The target was an Hpt domain-containing protein from Bdellovibrio sp.; Hpt domains typically relay phosphoryl groups in bacterial signalling. The sequence used may be one domain of a longer protein.

Target sequence: MSEKIDIPLDARLKYVERRKQDLADCRTAISKLDFKCLERVGHQIKGNATTFGFDELSTIAIEMENQALKKDVEKLKTTLKKFETYLARLK

The binder was an antibody Fv, a heavy and a light variable domain, with each chain numbered sequentially from its first residue.

Starting design: VH: EVQLVESGGGLVQPGGSLRLSCAASGFTLGNYFIHWVRQAPGKGLEWVAVIFANLGFTAYADSVKGRFTISADTSKNTAYLQMNSLRAEDTAVYYCARDPLGRKEKTSYWGQGTLVTVSS VL: DIQMTQSPSSLSASVGDRVTITCRASQDIYTALAWYQQKPGKAPKLLIYSADNLASGVPSRFSGSGSGTDFTLTISSLQPEDFATYYCQQKYRTPYTFGQGTKVEIK

Folding the sequences together gives this model.
């Protein structure tokens, strides 16, 4: 069993809520080809997700940041689906 | 080296106000849970408040809600506890503390405390 | 709010004794429980986090166990430097309440 990160429930819930807003922002950004927004959001999540115990989310964020730098729309769509699916599994 | 230093304690009359500071060094304060914990003379520990500045998260003990405000100035790497409408039962040593966070942090850090005395 | 009840409130033991302190939460806190040691005039020191993880620099004679509502701190062989007051704290949700403390005295 992975070692638990001792993050209070209220703080964890607030973190997840803000990431759901990020997903909505990223969906808007991809429809407008706003790669800078996708890059910025990916960079921010990359920096904090593992601290809150969300290792897979950090991996998704790294992929998104890199794909935004390359303006790879098809890979970004796939990665946003991963992002959505991951958040849907969190309670 | 991680350090937390409290300041701002002193003697104050009931109904008065006081602002405590928790100056942090050796780490970026806004990336951690910073707590205020108090201990009345001869008594146990009582959790007072928490801030995680970069998440915008704060919370308070019921005994201080509406009277105390925790805040941070990340440019000064300092947390604050604004204490208003002070009462005799607020008399305590006030500690600030940093929780462990993430896989690399396996201990907590505490200041030496600052004494607040509320008395006529 | 989650109440934390420690037992016993105080105890006396000899050097070398096994010491057990319990902490009970009024509701499920999973493993979000920390143990602290405090000596007179000093700030608390973290011993155990997440119920059973030993904090850095803490001797291996200290161990924690439990989940849910019932938690235990064990000192396997009490040393003279272990007389202190011990507190549990739940870290599951605000307010992050402490237990009332257990004073350990050396005979």
């Amino acid at each position: 069993m992975s070692e638990k990160i001792d993050i209070p429930l209220d703080a964890r819930l607030k973190y997840v809520e803000r990431r759901k807003q990020d997903l909505a922002d990223c969906r808007t950004a991809i429809s407008k080809l706003d790669f800078k927004c996708l890059e910025r959001v990916g960079h921010q999540i990359k920096g904090n997700a593992t601290t809150f115990g969300f290792d897979e989310l950090s991996t998704i964020a790294i992929e998104m940041e890199n794909q935004a730098l390359k303006k790879d729309v098809e890979k970004l769509k796939t990665t946003l689906k991963k992002f959505e699916t991951y958040l849907a599994r969190l309670k | 080296e991680v350090q937390l230093v409290e300041s701002g304690g002193g003697l104050v009359q009931p109904g008065g106000s006081l602002r405590l500071s928790c100056a942090a060094s050796g780490f970026t304060l806004g990336n951690y849970f910073i707590h205020w914990v108090r201990q009345a003379p001869g008594k146990g520990l009582e959790w007072v408040a928490v801030i995680f500045a970069n998440l915008g998260f704060t919370a308070y003990a019921d005994s201080v809600k509406g009277r105390f405000t925790i805040s941070a100035d990340t440019s000064k790497n300092t947390a604050y506890l604004q204490m208003n409408s002070l009462r005799a039962e607020d008399t305590a040593v006030y500690y600030c503390a940093r929780d462990p966070l993430g896989r690399k942090e396996k201990t907590s850090y505490w200041g030496q405390g600052t004494l607040v005395t509320v008395s006529s | 709010d989650i109440q934390m009840t420690q037992s016993p409130s105080s105890l006396s033991a000899s050097v070398g004794d096994r010491v057990t302190i319990t902490c009970r939460a009024s509701q499920d806190i999973y493993t979000a429980l920390a143990w602290y040691q405090q000596k007179p005039g000093k700030a608390p020191k973290l011993l155990i986090y997440s119920a059973d993880n030993l904090a850095s620099g803490v001797p291996s004679r200290f161990s924690g166990s439990g989940s849910g509502t019932d938690f235990t701190l064990t000192i396997s062989s009490l040393q003279p430097e272990d007389f202190a007051t011990y507190y549990c704290q739940q870290k599951y949700r605000t307010p992050y309440t402490f237990g009332q403390g257990t004073k350990v005295e050396i005979k």

Structures and the direction of every binding change were computed, and neither was confirmed by measurement.

The site comprised two stretches of the target, Glu3 to Arg19 and Gly47 to Asp55, mostly helical with some loop. It mixed a greasy surface (Ile7, Pro8, Ala11, Phe52) with charged residues, among them Asp6, Asp10, Lys14, Arg18 and Asp55. In the starting model, heavy-chain Phe33, Phe52, Leu55, Phe57 and Leu101 covered much of the greasy part, and heavy Arg103 formed a salt bridge with target Asp55. The light chain lay along Asp6 to Asp10, where Thr94 hydrogen-bonded to Asp10.

Trial 1 made one change, heavy Leu55Met, in CDR-H2. Leu55 had packed against target Tyr15 and Phe52, and its backbone had hydrogen-bonded to Arg18. The variant was a poorer predicted binder than the starting design, which was kept. Met55 could not be placed reliably in the model, so its contacts gave no explanation; the longer, more flexible side chain may have fitted less well.

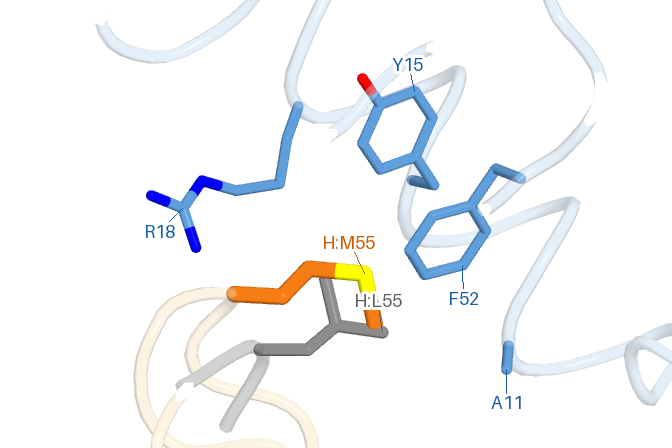
Heavy Leu55Met, with the old side chain in gray, the new one in orange and target residues Ala11, Tyr15, Arg18 and Phe52 in blue. Only one of the repeated predictions is pictured each time, with dashes for its possible hydrogen bonds; only those that persist from model to model count as bonds in the text.

Trial 2 changed heavy Phe33Arg, in CDR-H1. Phe33 had rested on target Pro8 and Ala11, a nonpolar patch. The change was predicted to be strongly harmful, and the starting design stayed in place. No dependable position was modelled for Arg33. The likely reason is that a charged side chain replaced a greasy one facing a greasy surface.

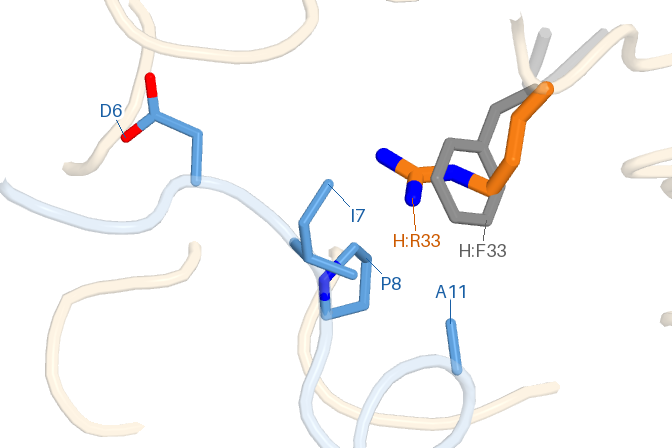
Heavy Phe33Arg beside target residues Asp6, Ile7, Pro8 and Ala11.

Trial 3 turned to the light chain with Arg93Lys, in CDR-L3. Arg93 had made only slight contact with target Leu9 and Asp10. The change was predicted to be harmless, with binding about the same, and it was not carried forward. Lys93 grazed Asp10 alone. Both side chains are positively charged, which probably kept the effect small.

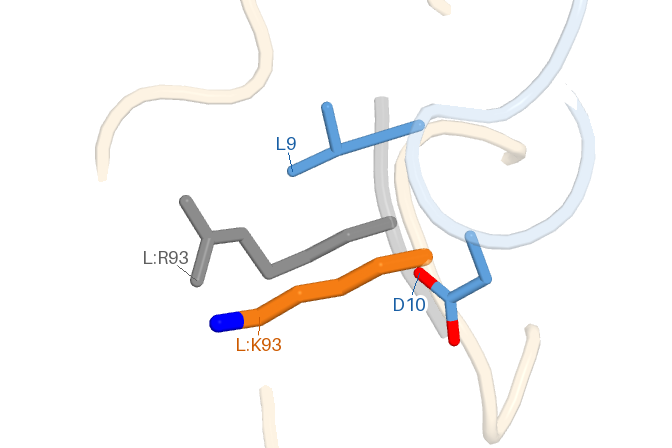
Light Arg93Lys near target residues Leu9 and Asp10.

Trial 4 changed light Tyr96Thr, also in CDR-L3, where Tyr96 had packed on target Pro8. This variant was predicted to bind far better than the starting design and became the best design so far, so Thr96 was carried forward. The new side chain only brushed Pro8. Elsewhere, the side chain of heavy Asn31 gained a hydrogen bond to the backbone of target Gly47, and Asn31 also packed on Gly47 and Asn48. Other contacts were lost: heavy Phe33 with Pro8, light Tyr92 with Leu9, and the salt bridge from heavy Arg103 to Asp55. The smaller residue may have let the two proteins settle into a more favorable arrangement.

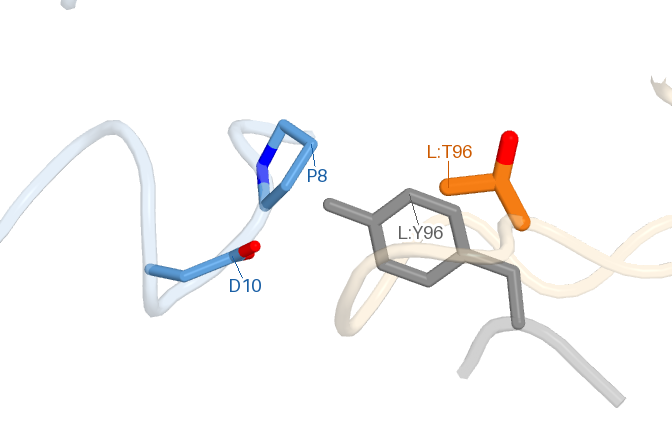
Light Tyr96Thr near target residues Pro8 and Asp10.

Trial 5 combined four changes: heavy Phe52Lys, Leu55Tyr and Phe57Ile, and light Thr94Arg. In the best design so far, Phe52 packed on target Asn48, Thr51 and Phe52; Leu55 on Lys14, Tyr15 and Arg18, with a backbone hydrogen bond to Arg18; and Phe57 on Asp10, Ala11 and Lys14. Light Thr94 packed on Pro8 and Asp10 and hydrogen-bonded to Asp10 through both backbone and side chain. Together the changes made a far poorer predicted binder, and none was kept. None of the four new residues had a trustworthy modelled position. Disturbing several contact residues at once probably cost a good deal, but the trial could not say which change mattered most.

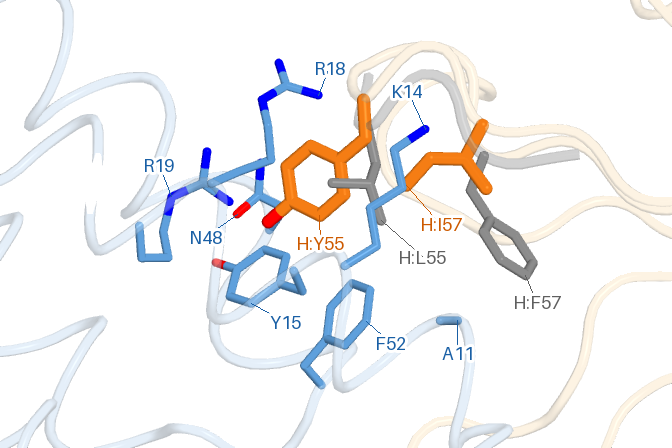
Heavy Leu55Tyr and Phe57Ile, with the variant laid onto the earlier design's pose, near target residues Ala11, Lys14, Tyr15, Arg18, Arg19, Asn48 and Phe52.

Trial 6 changed heavy Asn54Ser, in CDR-H2, where Asn54 had touched target Arg18 only lightly. The change was predicted to be helpful, and Ser54 joined Thr96 in the best design so far. Ser54 formed a hydrogen bond with target Asn48, a polar partner for a small polar side chain, which may account for the gain.

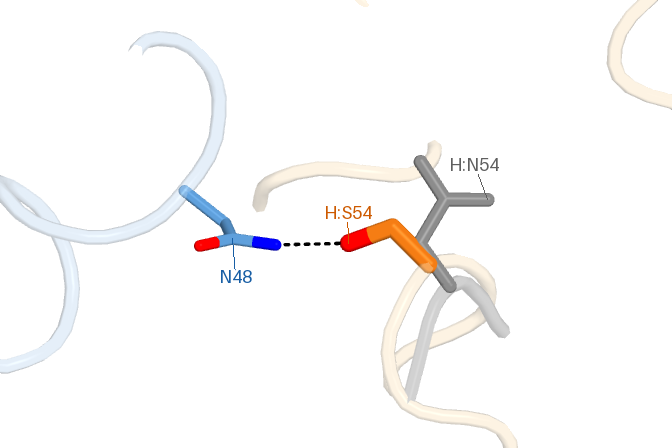
Heavy Asn54Ser beside target residue Asn48.

Trial 7 made four changes: heavy Phe52Tyr, Gly56Lys and Lys104Thr, and light Lys91Gly. Phe52 had packed on target Asn48, Thr51 and Phe52, and the backbone of Gly56 had hydrogen-bonded to Lys14. Heavy Lys104 had packed on Thr50 and formed a salt bridge with Asp55, while light Lys91 had packed on Asp6. The combination was predicted to bind far worse and was dropped. Tyr52 kept only its contact with target Phe52, Lys56 retained the backbone hydrogen bond, Thr104 held no lasting contact, and Gly91 merely skimmed Asp6, Ile7 and Pro8. Heavy Asn31 also lost its packing on Gly47 and Asn48 and its backbone hydrogen bond to Thr51. Removing two positive charges near acidic residues probably contributed, though the changes were not separated.

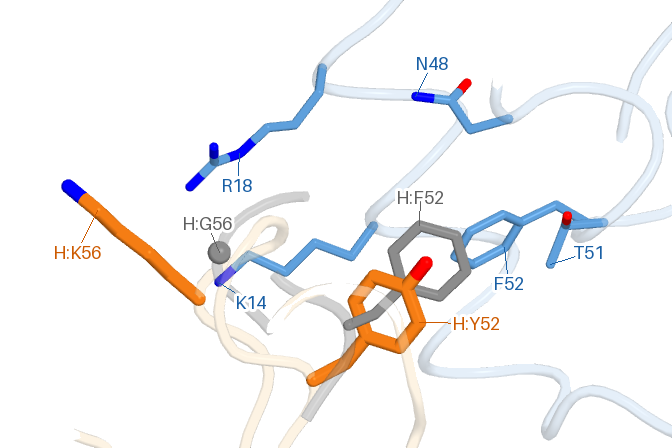
Heavy Phe52Tyr and Gly56Lys near target residues Lys14, Arg18, Asn48, Thr51 and Phe52.

Trial 8 paired heavy Phe52Trp and Leu55Phe with light Thr31Gln and Tyr92Phe. Heavy Phe52 and Leu55 had the packing partners described above. Light Thr31 had only grazed Asp6, and Tyr92 had shared a backbone-to-backbone hydrogen bond with Leu9. This set too was a far poorer predicted binder, and the best design so far was unchanged. Many local contacts survived: Trp52 packed on Tyr15, Asn48 and Phe52, Phe55 kept the partners of Leu55, and Phe92 kept its backbone bond while also packing on Leu9. Heavy Leu101 gained packing on Ile5, but Asn31 again lost its contacts with Gly47, Asn48 and Thr51. Larger rings in CDR-H2 may have crowded the interface, but no single change could be blamed.

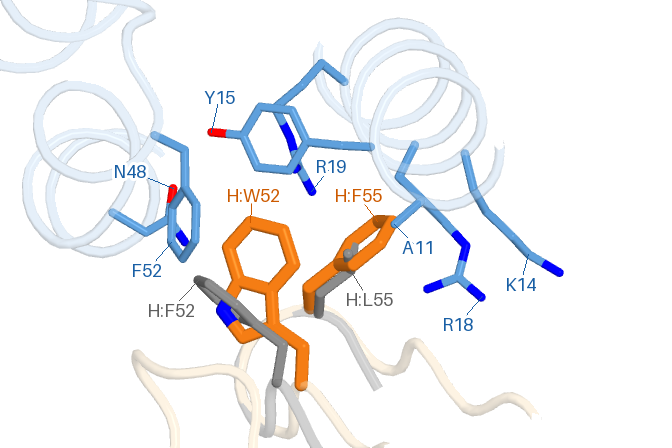
Heavy Leu55Phe and Phe52Trp near target residues Ala11, Lys14, Tyr15, Arg18, Arg19, Asn48 and Phe52.

Trial 9 tested heavy Phe57Asn alone. Phe57 had packed on target Asp10, Ala11 and Lys14. The change was predicted to be severely harmful, and Phe57 was retained. Asn57 packed on Lys14 and hydrogen-bonded to Arg18, and light Arg93 gained packing on Leu9. In exchange, the hydrogen bond from Ser54 to Asn48 disappeared, as did heavy Asn31's packing on Asn48 and Leu55's on Lys14. A small polar side chain probably could not replace the greasy surface of phenylalanine.

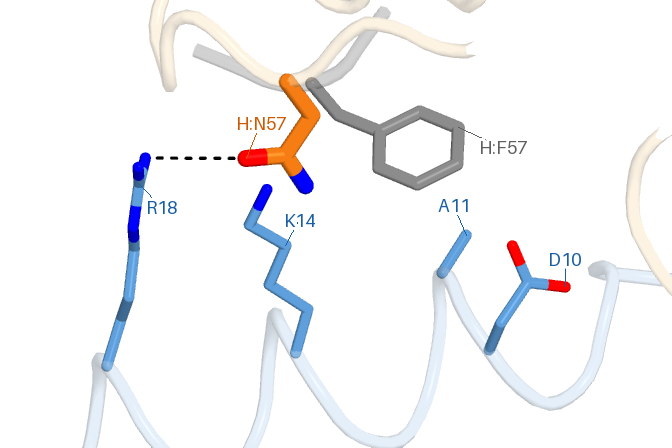
Heavy Phe57Asn near target residues Asp10, Ala11, Lys14 and Arg18.

Trial 10 changed light Asn53Ser, in CDR-L2, where Asn53 had come just within reach of target Lys4. Predicted binding was about the same, and the change was not adopted. Ser53 made no lasting contact, so there was probably little at this position to lose.

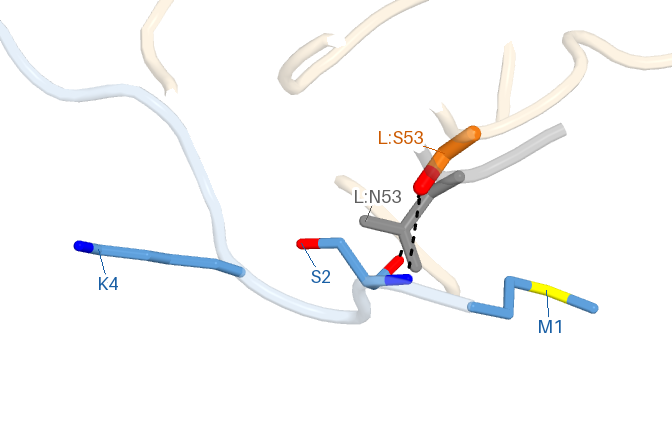
Light Asn53Ser near target residues Met1, Ser2 and Lys4.

Trial 11 returned to heavy position 54 with Ser54Gln, replacing the serine that hydrogen-bonded to target Asn48. Gln54 was predicted to bind worse, and Ser54 stayed. The hydrogen bond to Asn48 was still modelled, so the listed contacts did not explain the loss; the greater size of glutamine is one possible cause.

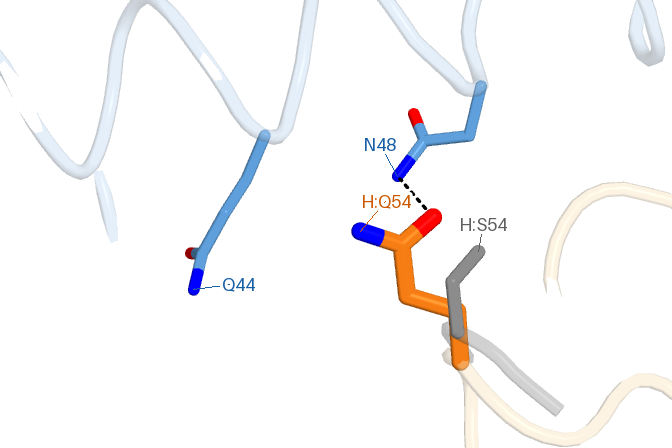
Heavy Ser54Gln near target residues Gln44 and Asn48.

Trial 12 changed light Thr31Ser, in CDR-L1, where Thr31 had skirted target Asp6. The outcome was neutral: the change was predicted to be harmless, and the best design so far stood. Ser31 made the same slight contact, as might be expected of two small hydroxyl-bearing residues.

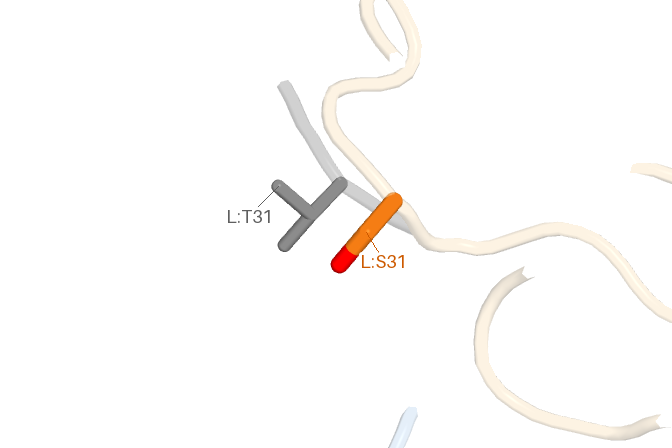
Light Thr31Ser, with no target residue close enough to be drawn.

Trial 13 changed light Ser50Phe, in CDR-L2. Ser50 had hydrogen-bonded to target Asp6 through both its backbone and its side chain. The variant was a poorer predicted binder and was set aside. Phe50 packed on Lys4, Ile5 and Asp6 and kept the backbone hydrogen bond, but the side-chain bond was gone. Losing a polar partner for the charged Asp6 probably outweighed the added packing.

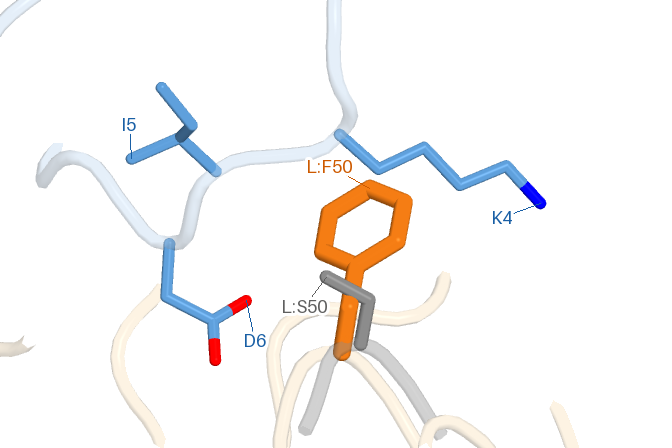
Light Ser50Phe near target residues Lys4, Ile5 and Asp6.

Trial 14 changed light Tyr49Asp, a framework position where Tyr49 had lightly touched target Lys4 and Asp6. Predicted binding was again about the same, and Tyr49 was kept. Asp49 placed a negative charge close to the negative Asp6, normally an unfavorable pairing, and the contacts did not show why it carried no clear cost.

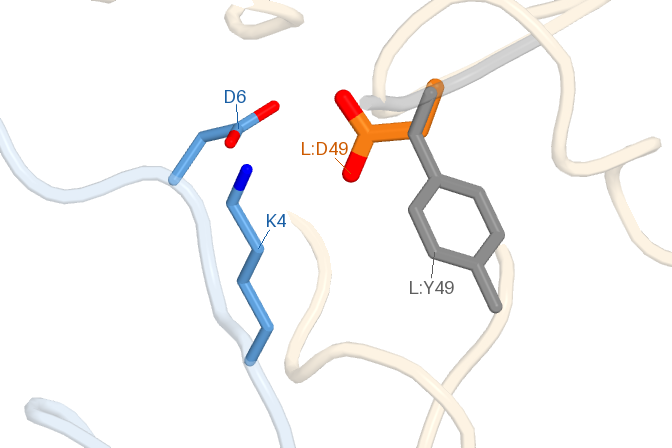
Light Tyr49Asp near target residues Lys4 and Asp6.

Trial 15 combined heavy Pro100Ala and Lys106Arg with light Thr31Ser and Arg93Trp. Neither heavy residue had held a lasting target contact; light Thr31 had grazed Asp6, and Arg93 had lightly touched Pro8, Leu9 and Asp10. The combination was a better predicted binder, and all four changes were carried forward. Trp93 packed on Leu9 and Asp10, Ser31 hydrogen-bonded to Lys4, Ala100 brushed Ile5, and Arg106 remained without a steady contact. The broad aromatic surface of Trp93 may have helped, but the gain belonged to the set, since no trial isolated it.

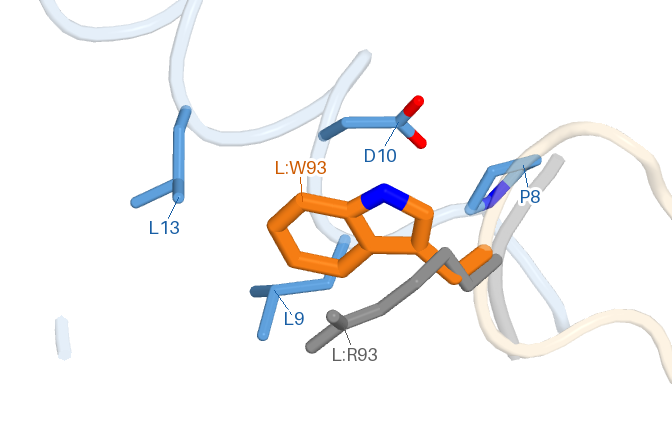
Light Arg93Trp near target residues Pro8, Leu9, Asp10 and Leu13.

The design from trial 15 was the best overall and was predicted to bind far better than the starting design. It carried heavy Asn54Ser, Pro100Ala and Lys106Arg, and light Thr31Ser, Arg93Trp and Tyr96Thr.

Final design: VH: EVQLVESGGGLVQPGGSLRLSCAASGFTLGNYFIHWVRQAPGKGLEWVAVIFASLGFTAYADSVKGRFTISADTSKNTAYLQMNSLRAEDTAVYYCARDALGRKERTSYWGQGTLVTVSS VL: DIQMTQSPSSLSASVGDRVTITCRASQDIYSALAWYQQKPGKAPKLLIYSADNLASGVPSRFSGSGSGTDFTLTISSLQPEDFATYYCQQKYWTPTTFGQGTKVEIK

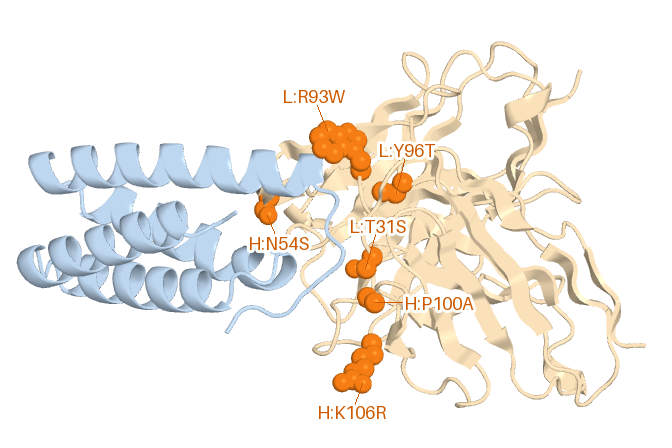
The whole final complex, with the target in pale blue, the binder in pale orange and the side chains that differ from the start shown as orange spheres.

Taken together, the predictions favored a greasy heavy-chain surface against this target. Phe33 and Phe57 were best left as large nonpolar residues, since arginine at 33 and asparagine at 57 were each strongly harmful alone. Leu55 was also favored, as even methionine was worse. Phe52 probably belonged with them, although its replacements were tried only in groups. Heavy position 54 favored a small serine near Asn48 over asparagine or glutamine. Charge mattered at the edges: in the final model, heavy Arg103 paired with Glu3 and Lys104 with Asp55, though neither was tested alone. On the light chain, the predictions favored serine at 50 to hydrogen-bond with Asp6 and threonine rather than tyrosine at 96. Thr94, bonded to Asp10, was best kept, with less certainty. Position 93 tolerated lysine and may have gained from tryptophan, while positions 31, 49 and 53 accepted the single changes tried. The main things to avoid were charged or small polar residues in the greasy center, extra bulk at heavy 54 or light 96, and several simultaneous changes among the heavy-chain contact residues.